A binder for this site must fit a surface of helices, strands and loops that mixes charged, polar and nonpolar groups. Covering the nonpolar groups is favorable, but any polar group stripped of water needs a new partner. The target is a bacterial Activator of Hsp90 ATPase 1 family protein, and the binder is an 84-residue minibinder.

Target sequence: MTRETTSFVYVTYIRSTPQKVFEAIIKPEIAKRYWGHENVSEWTPGSKWEHIRANDERTVELVGKVVEISPPTRLVITWANASQADDPSKTSRVTFAIEEYDTMVRLTVSHDELEAGSGMAKGVSQGWPAVLSSLKSFLETGSGIDIFAKPKSA

Starting binder: SREERRRRFMERLDRRIARIIEQARRGLSLEEIIANFDVEELLEEAEEADVEVEDVVDYFAEWAQGNFYIELFREVAREALASQ

A model of the two together, with the target as the first chain:
Amino acid sequence: MTRETTSFVYVTYIRSTPQKVFEAIIKPEIAKRYWGHENVSEWTPGSKWEHIRANDERTVELVGKVVEISPPTRLVITWANASQADDPSKTSRVTFAIEEYDTMVRLTVSHDELEAGSGMAKGVSQGWPAVLSSLKSFLETGSGIDIFAKPKSA
Amino acid sequence: SREERRRRFMERLDRRIARIIEQARRGLSLEEIIANFDVEELLEEAEEADVEVEDVVDYFAEWAQGNFYIELFREVAREALASQ
């Protein structure tokens, strides 16, 4: 039985270079500064990647594989909740496309093969705008944006 | 219909999630947010809508992967599983 899928696409323009945008996605020490997570991989086709929360426990939250990598213009990965890694119906695909655009970069994030109506589809439609706004702010000003709601410390 | 009952339940679930976010932005503690989240009522609503508990838990966990309050939603998911 064929499962219904959906896609999400977000485009943003960043006053930066393709190399700097690409590095901000793949280098854990940079990603944690605007995303609060590290993207850890050998970054070769077929290699595993992990999305690790930058906390003391280093919780692995997402997993996938590198499908394609062409620095500094393109990265394609698969994407699944770590607890659902063995379920193909819960695995989606993310493409980062990075293009020079005049004196800027046009970054397109395409998230495909999302299960329609799923929590992942809902979550990424809210999460991509937030994270990519933080990335843009980080690259242009040196600081990300605190757009993630944080409960008060007990 | 069955499909419509599930859709209405999911809409209510989305509103519960939005309320969690709003409470966090207003400065409530994690403990207060968890206390305000009525897991038992949610599970009763899921049963009435013929929605499996595992599907509710999966929805929460998947939604959390958008980098919203991951720690908060993991704790809520754990409580839902513990209620099984």
């Amino acid at each position: 039985m064929t499962r219904e899928t959906t896609s999400f696409v977000y485009v943003t323009y960043i006053r930066s270079t393709p190399q700097k945008v690409f590095e901000a996605i793949i280098k854990p020490e940079i990603a944690k500064r605007y995303w609060g997570h590290e993207n850890v991989s050998e970054w070769t086709p077929g290699s595993k990647w992990e999305h690790i929360r930058a906390n003391d426990e280093r919780t692995v939250e997402l997993v996938g594989k590198v499908v394609e990598i062409s620095p500094p213009t393109r990265l394609v990965i698969t994407w699944a909740n770590a607890s659902q890694a063995d379920d193909p119906s819960k695995t989606s695909r993310v493409t980062f496309a990075i293009e020079e655009y005049d004196t800027m970069v046009r970054l397109t994030v395409s998230h495909d093969e999302l299960e329609a109506g799923s929590g992942m589809a809902k979550g990424v439609s809210q999460g991509w705008p937030a994270v990519l706004s933080s990335l843009k702010s980080f690259l242009e000003t040196g600081s990300g944006i605190d757009i993630f709601a944080k409960p008060k410390s007990a | 219909s069955r499909e419509e009952r599930r859709r209405r339940f999911m809409e209510r679930l989305d509103r519960r999630i939005a309320r969690i976010i709003e409470q966090a932005r207003r400065g409530l503690s994690l403990e207060e947010i968890i206390a305000n989240f009525d897991v038992e009522e949610l599970l009763e609503e899921a049963e009435e809508a013929d929605v499996e508990v595992e599907d509710v838990v999966d929805y929460f966990a998947e939604w959390a992967q958008g980098n919203f309050y991951i720690e908060l939603f993991r704790e809520v998911a754990r409580e839902a599983l513990a209620s099984q």

All structures and binding changes are computed, not measured, and reflect how a structure prediction model rates each variant's interface. Each trial modifies the reference, the best design so far, which is initially the starting binder.

## Trial 1

D14E, D58L and Y69H together give a large predicted loss. In the reference, binder Asp14 (helix 1) forms a salt bridge with target Lys122, Asp58 (helix 4) grazes target Gln84, and loop residue Tyr69 rests on target Ala149. The variant has no reliable placement, and no single substitution can be blamed.

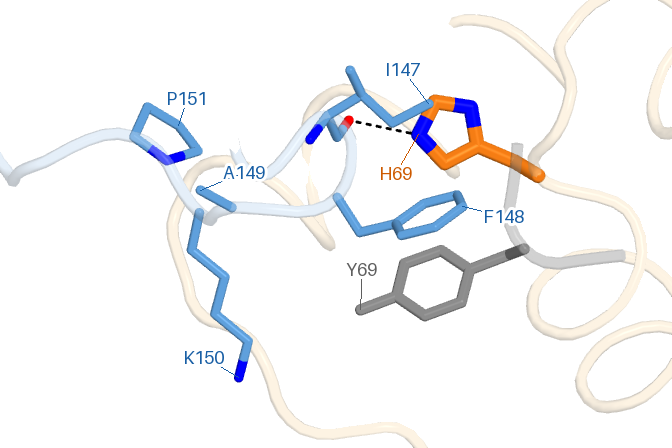
Y69H near target Ile147 to Pro151, with the old side chain gray, the new one orange and target residues blue. The close-ups each come from a single predicted structure, whose polar contacts are dashed; some don't hold up in repeat predictions, and the text doesn't count them.

## Trial 2

G66E makes the binder far less likely to bind, by the model. Binder Gly66, in helix 4, lightly contacts target Gly123, Gly127 and Phe148. The variant cannot be docked with confidence, perhaps because this close approach leaves no room for a charged side chain.

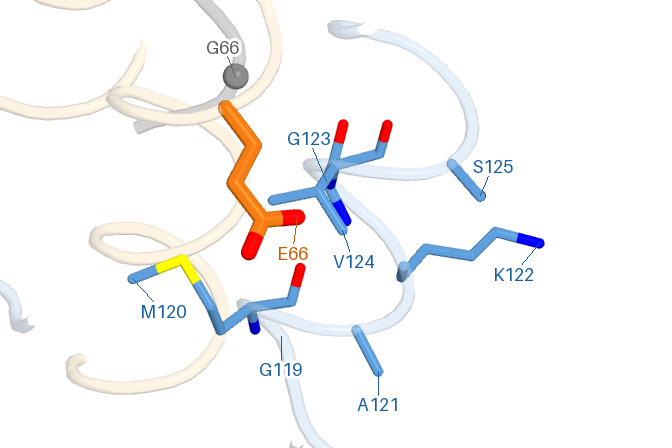
G66E, overlaid on the reference pose, near target Gly119 to Ser125.

## Trial 3

With G27Q, E62Y and Y69M, the design is predicted to bind much worse. Binder Glu62, in helix 4, pairs with target Lys90 and hydrogen-bonds to Gln84 and the backbone of Gly119 and Met120. Tyrosine cannot keep that salt bridge, but the loop changes near target Lys152 and Ala149 may also contribute. No dependable complex emerges.

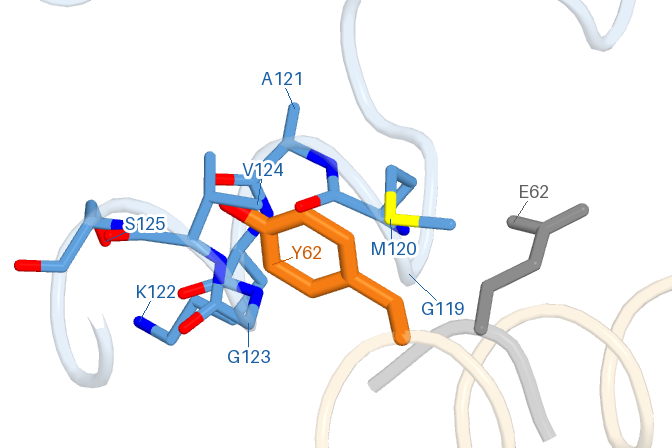
E62Y, overlaid on the reference pose, near target Gly119 to Ser125.

## Trial 4

The combination of L30A, G66V and F68L is far inferior by the score. Binder Leu30 (helix 2) lies against target Pro151, while Gly66 and loop residue Phe68 both brush target Gly127 and Phe148. The variant's pose is uncertain. Crowding at position 66 would fit trial 2, although the two smaller side chains could matter too.

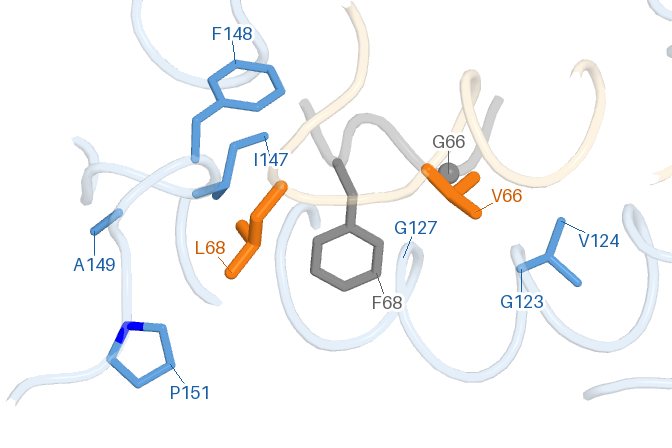
F68L and G66V near target Gly123, Gly127 and Phe148.

## Trial 5

D58E yields a predicted gain. Where binder Asp58 only skims target Gln84, Glu58 forms a salt bridge with target Lys90, probably because the extra methylene brings its carboxylate within reach. Binder Tyr69 also gains contact with target Phe148. This variant becomes the reference.

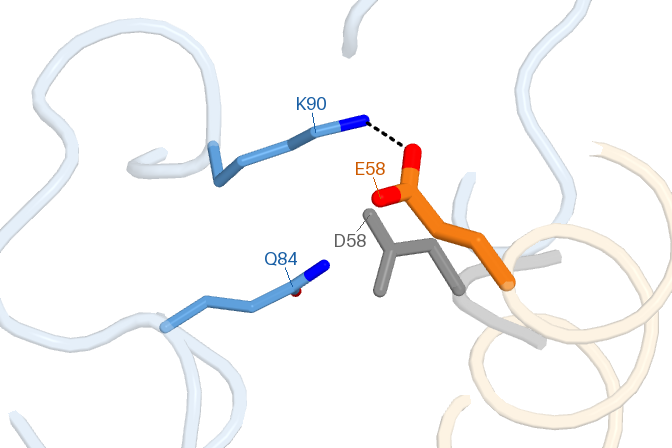
D58E with target Gln84 and Lys90.

## Trial 6

Y69Q is predicted to bind better. Like the tyrosine, binder Gln69 lies against target Phe148, but it adds hydrogen bonds to the backbone of Ile147 and Ala149. A flexible amide appears well suited to this loop's exposed peptide groups. Binder Ala24 also picks up target Lys150, and Y69Q is carried forward.

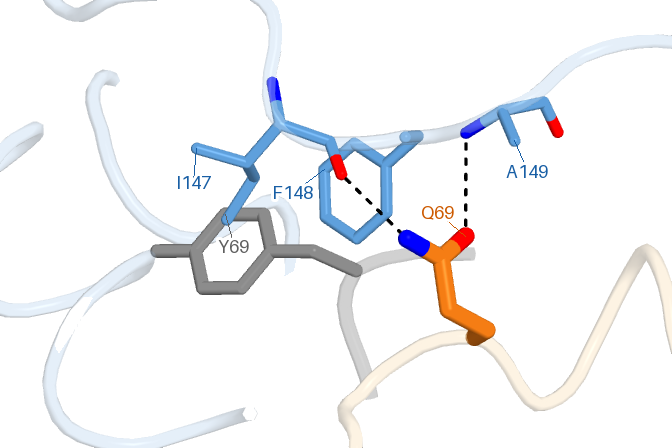
Y69Q with target Ile147, Phe148 and Ala149, the old binder overlaid on the new pose.

## Trial 7

R25F brings a large predicted loss. Binder Arg25, in helix 1, hydrogen-bonds to the backbone of target Asp146 and Ile147 and touches Ala149. Phenylalanine lies against Ile147 and Ala149 but cannot donate those bonds, which likely explains the result. Binder Ala24 also loses target Lys150, and new contacts from binder Glu62 and Asn67 do not compensate.

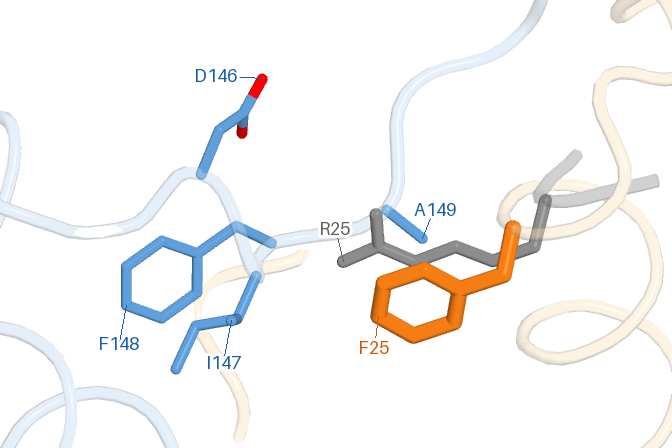
R25F beside target Asp146 to Ala149.

## Trial 8

By the model, F68R is much less likely to bind. In the current reference, binder Phe68 nestles among target Trp35, Trp79, Gly127 and Val131. The arginine variant finds no settled position, plausibly because burying a charge in this nonpolar pocket is costly.

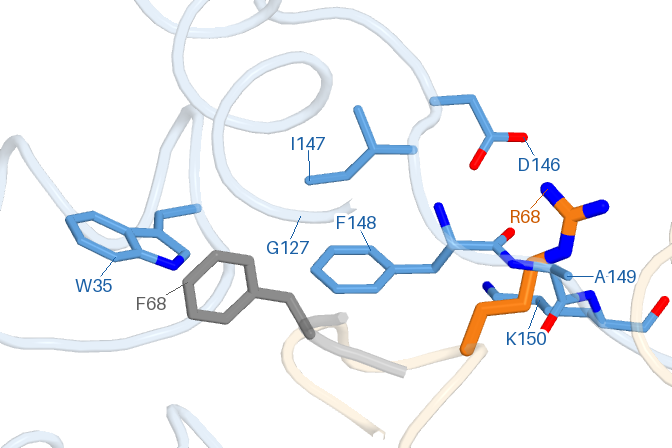
F68R, overlaid on the reference pose, near target Trp35, Gly127 and Phe148.

## Trial 9

A24H is markedly inferior by the score. Binder Ala24, in helix 1, fits against target Ala149, Lys150 and Pro151, whereas histidine keeps only Lys150. Binder Arg25 loses its contact with Ala149, Leu30 loses Pro151, and Leu28 loses its backbone hydrogen bond to Lys152. The larger ring seems to push the target's terminal loop away.

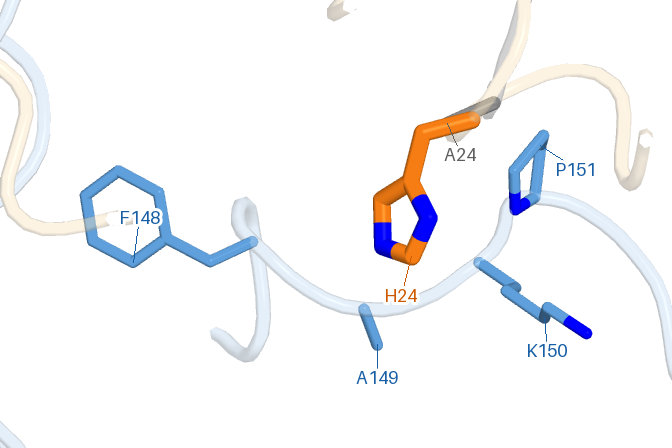
A24H beside target Phe148 to Pro151.

## Trial 10

For E62K, the predicted loss is large. Binder Glu62 sits near the like-charged target Glu115, so lysine might seem a good match. However, it would face target Lys90 with the same charge and could not accept glutamate's hydrogen bonds. The variant has no trustworthy pose, suggesting that these partners outweigh Glu115.

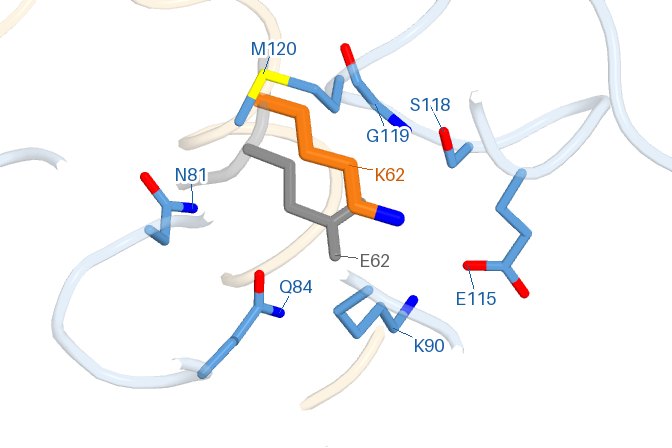
E62K, overlaid on the reference pose, near target Gln84, Lys90, Glu115 and Gly119.

## Trial 11

Combining R25F, L30I and F68G gives a design predicted to bind far worse. It repeats the unfavorable change at binder Arg25, reshapes the side chain facing target Pro151 and removes the ring from the tryptophan-lined pocket. The model cannot place it reliably, and the individual effects remain unresolved.

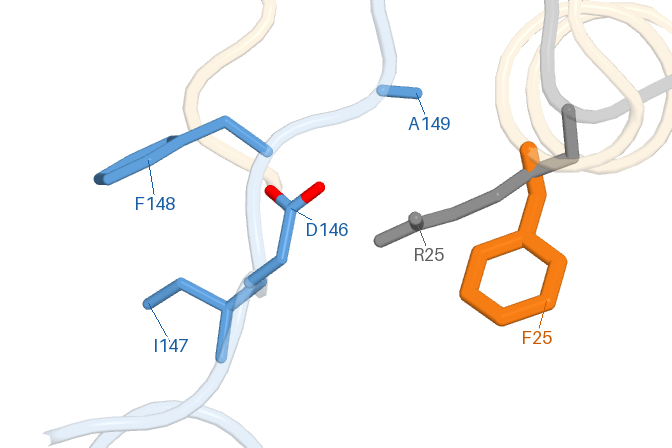
R25F, overlaid on the reference pose, beside target Asp146 to Ala149.

## Trial 12

I70D leaves the binder far less likely to bind, by the model. Binder Ile70, in helix 5, leans on target Glu61, while aspartate merely grazes target Phe148. Binder Ala24 also loses target Ala149, Lys150 and Pro151. Lost nonpolar contact and repulsion from target Glu61 may together shift the binder.

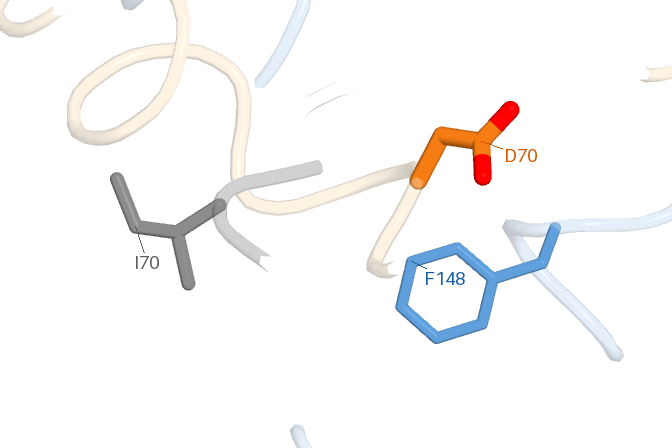
I70D with target Phe148, the old binder overlaid on the new pose.

## Trial 13

F68W produces a large predicted loss. Tryptophan preserves the aromatic character of binder Phe68, yet no convincing complex forms. Taken with F68R, this suggests that the pocket around target Trp35 and Val131 selects for size and shape as well as nonpolar character.

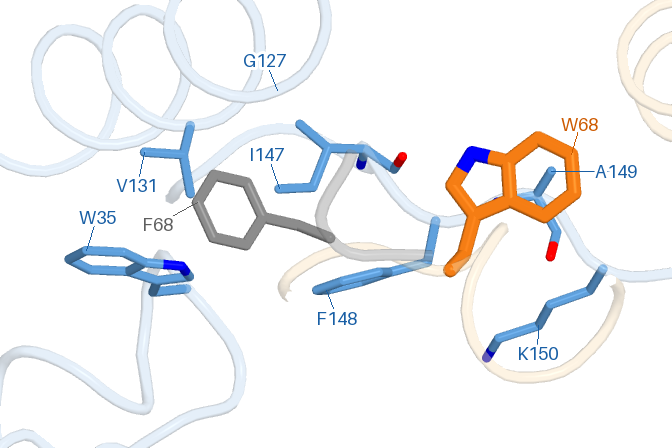
F68W, overlaid on the reference pose, near target Trp35, Gly127, Val131 and Phe148.

## Trial 14

L30N is predicted to bind much worse. Binder Leu30 offers a hydrocarbon surface to target Pro151, and the asparagine variant has no well-defined pose. A polar amide probably suits the proline ring poorly and may also weaken the binder's own core.

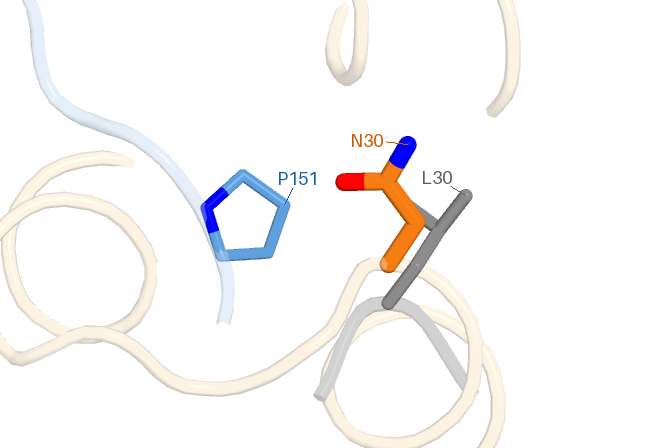
L30N, overlaid on the reference pose, with target Pro151.

## Trial 15

A61E and N67S, both in helix 4, are together superior by the score. Binder position 61 still only skims target Asn81, and Ser67 keeps asparagine's packing and backbone hydrogen bond with target Gly123. Binder Trp63 loses a hydrogen bond to target Gln126, and Gln65 loses contact with target Leu62 and Met120. The contacts do not explain the improvement, but both substitutions enter the reference.

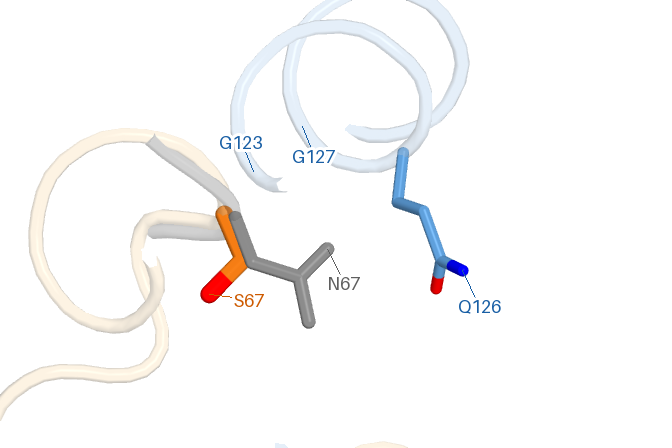
N67S near target Gly123, Gln126 and Gly127.

## Trial 16

A18L, Y59H and Q65V jointly give a predicted gain. In helix 1, binder Leu18 reaches target Gln126, where alanine has no stable contact. In helix 4, His59 keeps tyrosine's contacts with target Ser118 and Gly119 and adds a hydrogen bond to the Gly119 backbone. Val65 trades glutamine's contacts with target Glu61 and Asn81 for nonpolar ones with target Leu62 and Met120, while binder Arg74 loses its salt bridge to target Glu61. Closer packing may account for the gain, though no substitution is tested alone. All three are kept.

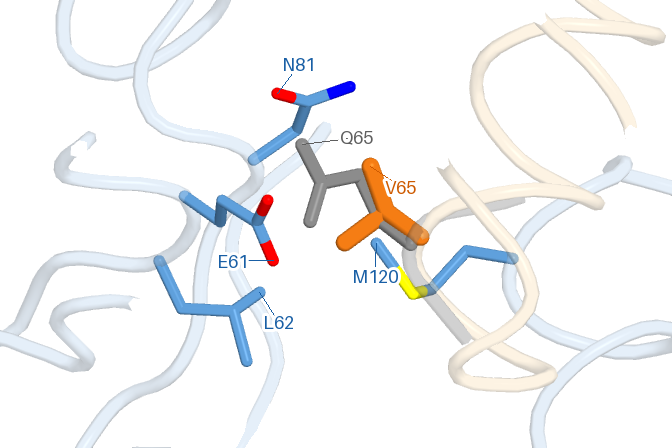
Q65V among target Glu61, Leu62, Asn81 and Met120.

## The final design

The best design carries A18L, D58E, Y59H, A61E, Q65V, N67S and Y69Q. It has a confidently modelled interface and is predicted to bind far better than the starting binder.

Final binder: SREERRRRFMERLDRRILRIIEQARRGLSLEEIIANFDVEELLEEAEEADVEVEDVVEHFEEWAVGSFQIELFREVAREALASQ

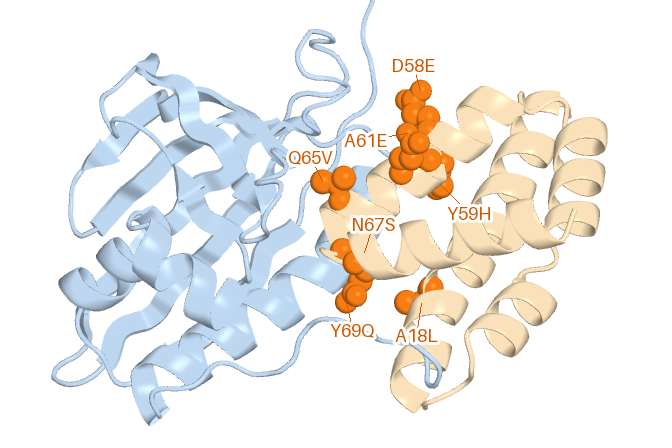
The final complex, with the target pale blue, the binder pale orange and side chains that differ from the start as orange spheres.

## What the target wants

Along binder helix 4, the predictions favor glutamates at 58 and 62 facing target Lys90 and Gln84, with Trp63 and Gly66 against the target helix around Gly123. They favor phenylalanine at 68 for the pocket of target Trp35, Trp79 and Val131, and nonpolar Ile70 beside target Glu61. The target's terminal loop is best met by hydrogen-bonding side chains at binder positions 25 and 69, a small residue at 24 and leucine at 30. Binder Leu18, His59, Glu61, Val65 and Ser67 are supported only in combination.

The predictions disfavor extra bulk at 24, 66 or 68, a positive charge at 62 or 68, a carboxylate at 70, a polar amide at 30, and a nonpolar ring in place of Arg25.